# Design review: a minibinder for the ferrichrome synthetase carrier domain

The binder covers a mostly helical surface on the carrier domain of the hydroxamate-type ferrichrome siderophore peptide synthetase from Schizosaccharomyces pombe. This surface is a hydrophobic patch, with aspartates at one edge and arginines at the other.

Target sequence: NQSELLVANVLHEICEKRFNSVVSISRFSSIFDLGLDSLDIVYFVRKIRSLGFEANPSIVLTSKVVFKIAESLILLK

Starting binder, 80 residues: NKPFKGVKMNARARKEFIRLLQIVQEANGEVVQSEAELEKYSDSELGEQVDKALAKLKKTDKQIYDILLGIIKQIVAASQ

All structures and binding effects here come from computed models of the complex, and none is measured.

The binder's helices 1 and 4 lie across target L39, V42 and P57. Binder R19 pairs with target D37 and D40, while binder E26 and D61 face the basic edge formed by target R46 and R49. Each mutant is built on the best design so far, called the parent, and compared with it.

## The basic edge

If A to Q at position 27 is engineered into this binder, the target is predicted to find it a far looser partner. In the parent, this helix 1 alanine rests against target R46. The mutant cannot be placed reliably on the target, so crowding by the longer glutamine is only an inference. The swap is dropped.

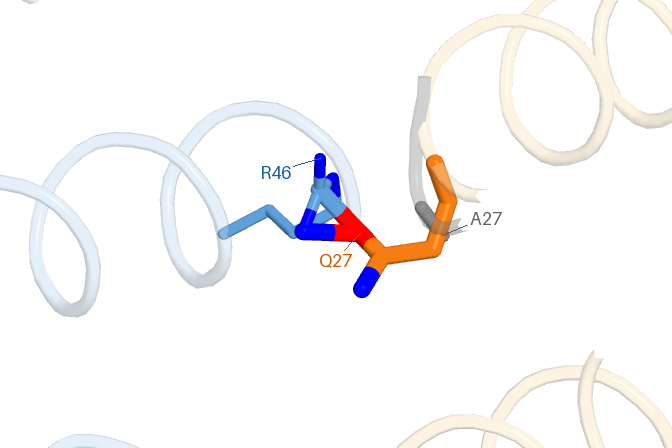
A to Q at position 27 beside target R46, with the old side chain gray, the new one orange and target residues blue. Each close-up shows one of several predicted models, with close polar atoms joined by dashes; a bond that most other predictions lack is treated as absent in the text.

Here is the deal with D to R at position 61 plus I to M at position 64: the mutant is predicted to bind far worse. The binder's loop residue D61 forms salt bridges with target R46 and R49, and its I64, on helix 4, touches target V42, R49 and P57. The mutant has no dependable binding geometry. Repulsion between arginines is plausible, but the effects of the swaps cannot be separated, and neither is kept.

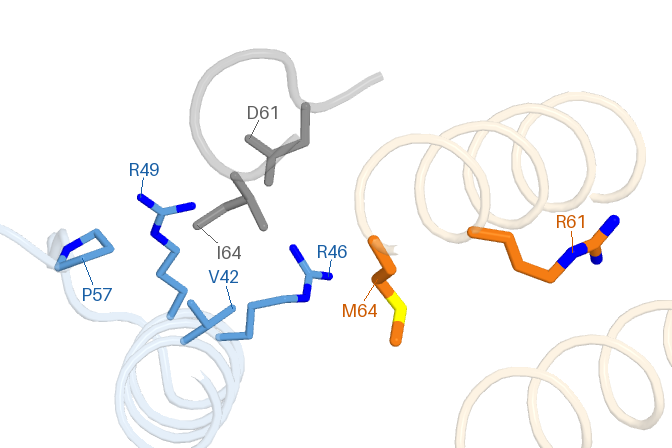
D to R at position 61 and I to M at position 64, laid onto the parent's pose, with target V42, R46, R49 and P57.

## The hydrophobic patch

Should the binder carry I to F at position 67, its predicted affinity for the target rises. From helix 4, isoleucine reaches only target P57, whereas phenylalanine also meets S38, I41, V42 and L61. The broad ring seems to fill a largely nonpolar hollow. Elsewhere, binder I23 picks up target V42 and binder I64 picks up target V45, while binder R19 stops leaning on target R18. This mutant becomes the parent.

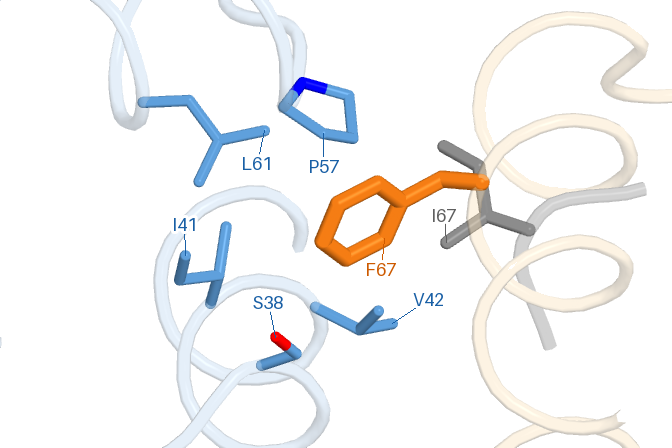
I to F at position 67, with target S38, I41, V42, P57 and L61.

Assuming the binder acquires L to A at position 20 and I to T at position 71, the complex is expected to be more stable. Both smaller residues keep the old partners: target L39 for position 20 on helix 1, and target S38 and L39 for position 71 on helix 4. Binder E26 gains a backbone hydrogen bond with target R46. Less bulk may let the helices settle closer, though neither swap can be credited alone. Both carry forward.

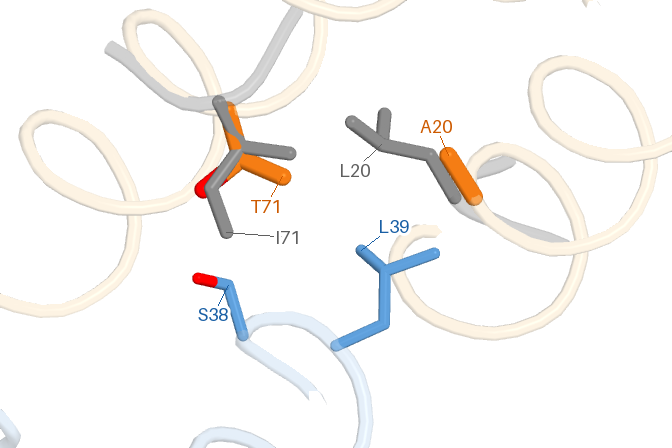
L to A at position 20 and I to T at position 71, with target S38 and L39.

## The face of helix 1

A to E at position 27 makes the binder, by prediction, looser than the parent. The side chain trades its contact with target R46 for one with V42, and binder E26 loses its backbone hydrogen bond. Glutamate finds no salt bridge despite the nearby arginines, which suggests that its length outweighs any benefit of its charge. Alanine stays.

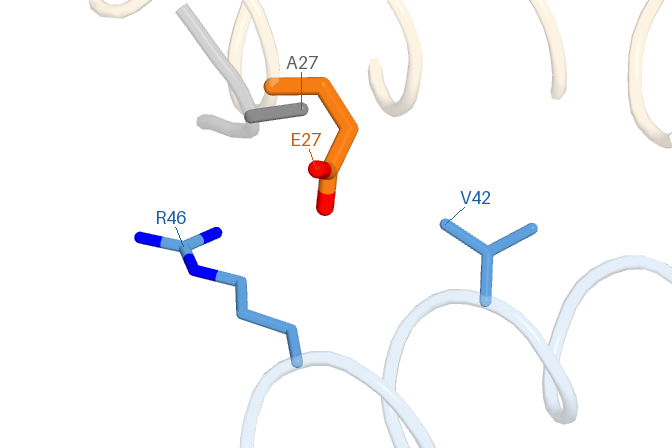
A to E at position 27, with target V42 and R46.

Versus the parent, E to W at position 16 with I to W at position 23 binds far worse in the model. Binder W16 touches target L39 and removes a negative charge from beside target D37. However, binder W23 only grazes target L39, Y43 and R46, where isoleucine sits against L39 and V42. Binder E26 loses its salt bridge and hydrogen bond to target R46, and binder I64 trades target R49 for V42. The added bulk may displace helix 1. Neither swap is kept.

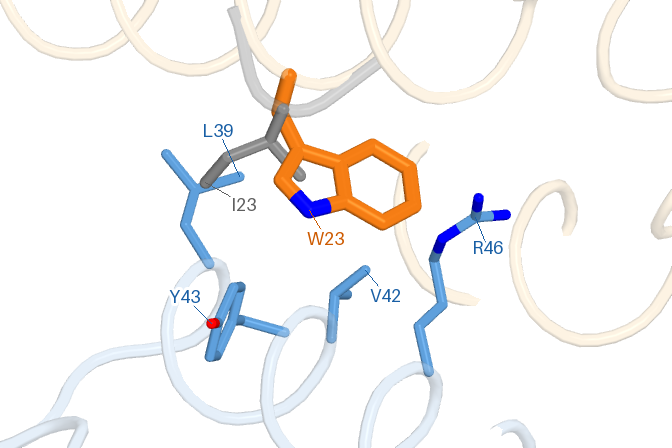
I to W at position 23, with target L39, V42, Y43 and R46.

If A to K at position 27 goes into the binder, the target is expected to find it a much looser partner. Lysine keeps alanine's contact with target R46 but brings a positive charge near target R49. Neutral, acidic and basic replacements all fare worse here, so limited room is the likely common cause, with repulsion an extra cost for lysine. The parent stands.

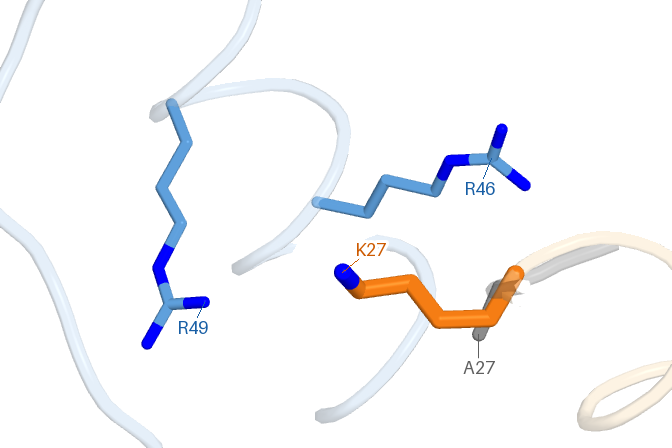
A to K at position 27, with target R46 and R49.

With I to T at position 23, the verdict is better predicted binding. Threonine touches target L39 and V42 just as isoleucine does, so the contacts do not explain the gain. It keeps the branched shape in a smaller volume, which may fit more easily. This mutant is the new parent.

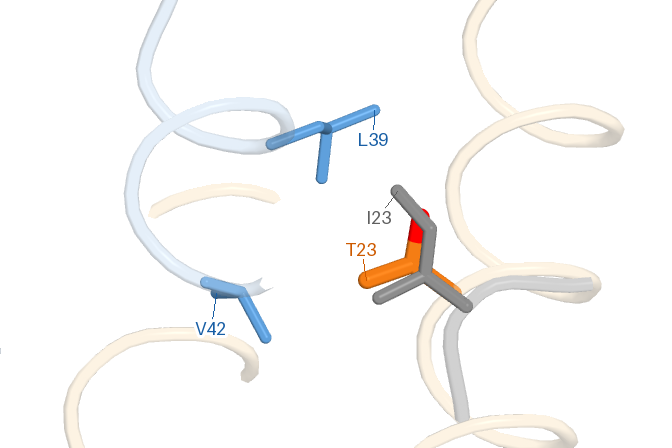
I to T at position 23, with target L39 and V42.

## Helix 4 and the preceding loop

Should the binder carry G to Q at position 70, its computed affinity holds about steady. Neither residue makes lasting contact with the target, and glutamine's greater tendency to form helices brings no evident benefit. Glycine is retained.

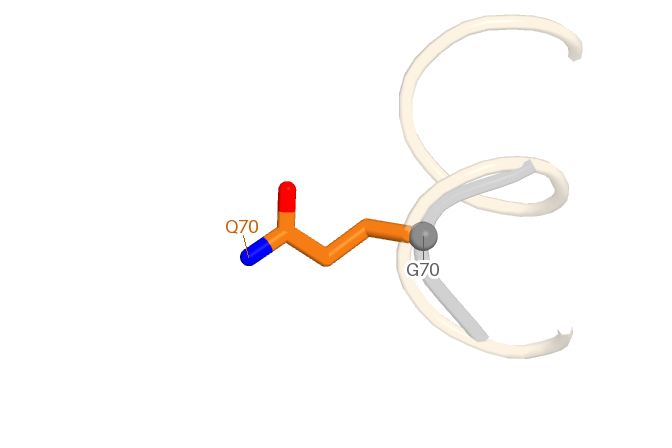
G to Q at position 70, with no target residue close enough to draw.

Assuming the binder takes L to Y at position 68, the modelled complex is far less stable. Leucine touches target V42, and tyrosine reaches L39 as well. Binder T23, however, loses both of those partners, and binder E26 loses its backbone hydrogen bond to target R46. The larger ring appears to win its contact at the expense of helix 1. Leucine stays.

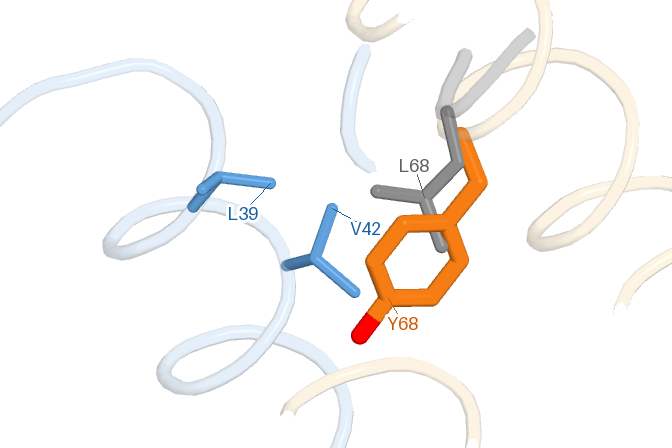
L to Y at position 68, with target L39 and V42.

D to M at position 61 is predicted to make a far looser binder than the parent. Aspartate here forms a salt bridge with target R49, which uncharged methionine cannot do, and the model finds no trustworthy placement for the mutant. Because this swap comes alone, it points to the aspartate as an anchor. It is not carried forward.

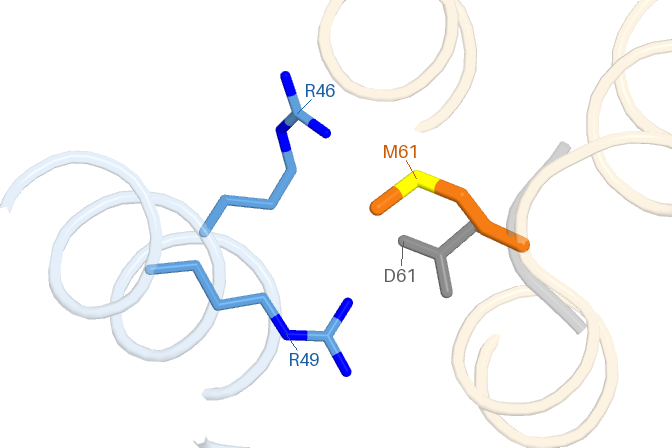
D to M at position 61, with target R46 and R49.

## Across the rim and core

Versus the parent, E to F at position 26 is computed to bind about equally well. Glutamate lies along target R46 with a salt bridge and a backbone hydrogen bond. Phenylalanine gives up those polar links and rests on target Y43 and R46, while binder T23 also reaches Y43. The new packing may offset the loss. The parent keeps glutamate.

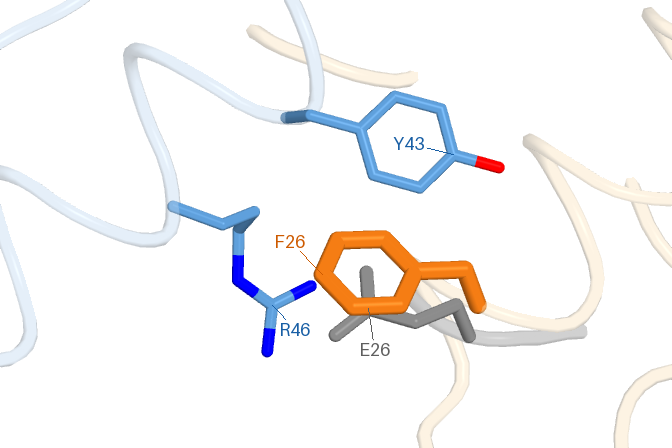
E to F at position 26, with target Y43 and R46.

If T to I at position 23 and F to N at position 67 are introduced together, the target is predicted to find the binder a far looser partner. Position 23 still meets target L39 and V42, although isoleucine has already ranked below threonine there. Binder N67 retains target V42 and P57 but loses S38, I41 and L61. A small polar amide probably leaves the hollow underfilled, adding to the cost. Both swaps are dropped.

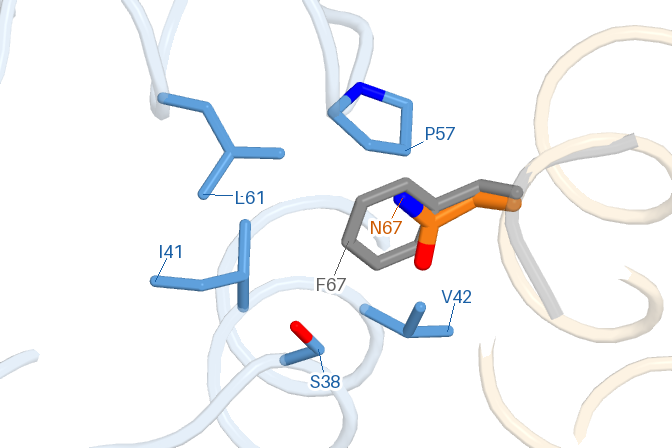
F to N at position 67, with target S38, I41, V42, P57 and L61.

For R to Y at position 19, the upshot is much worse predicted binding. Tyrosine preserves the contact with target L39 but loses the salt bridges to target D37 and D40. Those bridges appear to be worth far more than relief from the like charge of target R18. Arginine stays.

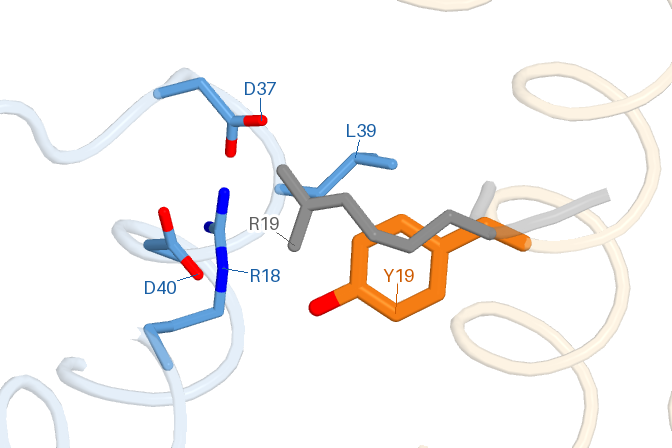
R to Y at position 19, with target R18, D37, L39 and D40.

Should the binder carry V to L at position 76, its expected affinity stays about the same. This site lies toward the end of helix 4, where neither side chain consistently meets the target. The parent is unchanged.

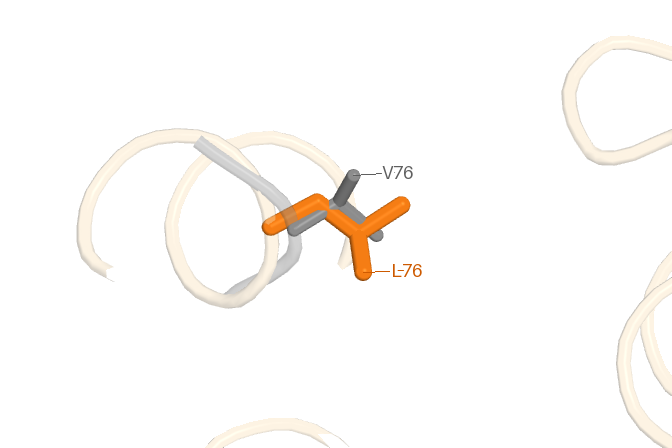
V to L at position 76, with no target residue near enough to show.

Assuming the binder acquires T to F at position 23 and D to E at position 61, the complex is predicted to be far less stable. In the parent, threonine sits on target L39 and V42, and aspartate pairs with target R49. The mutant's placement is too uncertain to read contacts from. Since glutamate preserves the charge, crowding by the ring is a reasonable suspicion, but the longer acid could also contribute. Neither swap is kept.

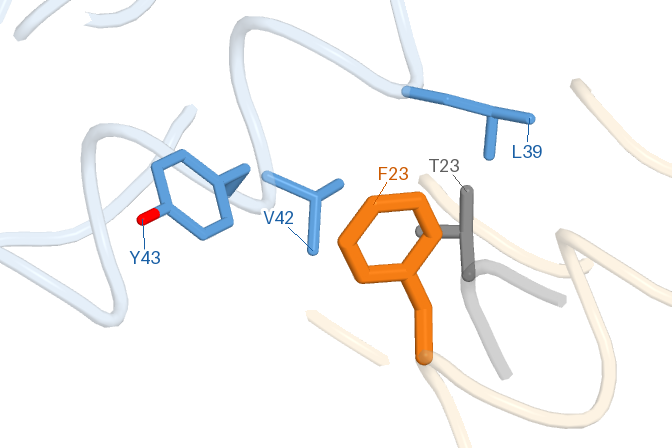
T to F at position 23, with target L39, V42 and Y43.

## The whole interface

The best design carries L to A at position 20, I to T at position 23, I to F at position 67 and I to T at position 71. It is predicted to bind far better than the start, and its interface is modelled with confidence.

Final sequence: NKPFKGVKMNARARKEFIRALQTVQEANGEVVQSEAELEKYSDSELGEQVDKALAKLKKTDKQIYDFLLGTIKQIVAASQ

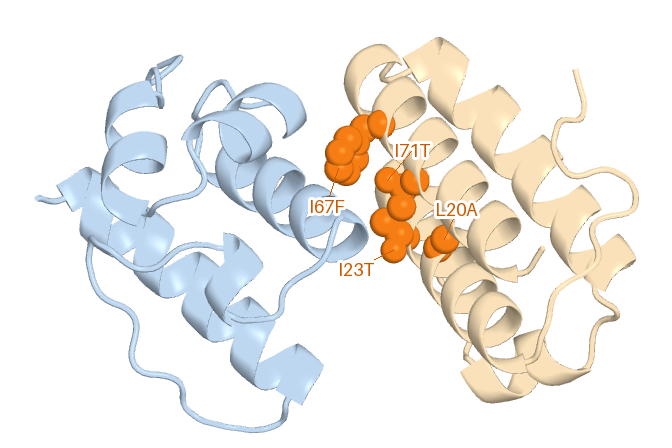
The final complex, with the target pale blue, the binder pale orange and side chains that differ from the start as orange spheres.

The predictions favor a hydrophobic center held between complementary charges. On the binder, that means an aromatic F67 between target I41, V42, P57 and L61, supported by aliphatic I64 and L68. Positive R19 should face target D37 and D40, and negative D61 should face target R49.

Around that center they favor small binder side chains: threonine at 23, alanine at 27, and A20 with T71, tested only as a pair. Position 26 accepts glutamate or phenylalanine, and the swaps at 70 and 76 make little difference. The changes to avoid are long side chains at 27, tyrosine at 68, loss of the charge at 19 or 61 and, on the evidence of paired swaps, large rings at 23 or a small polar residue at 67.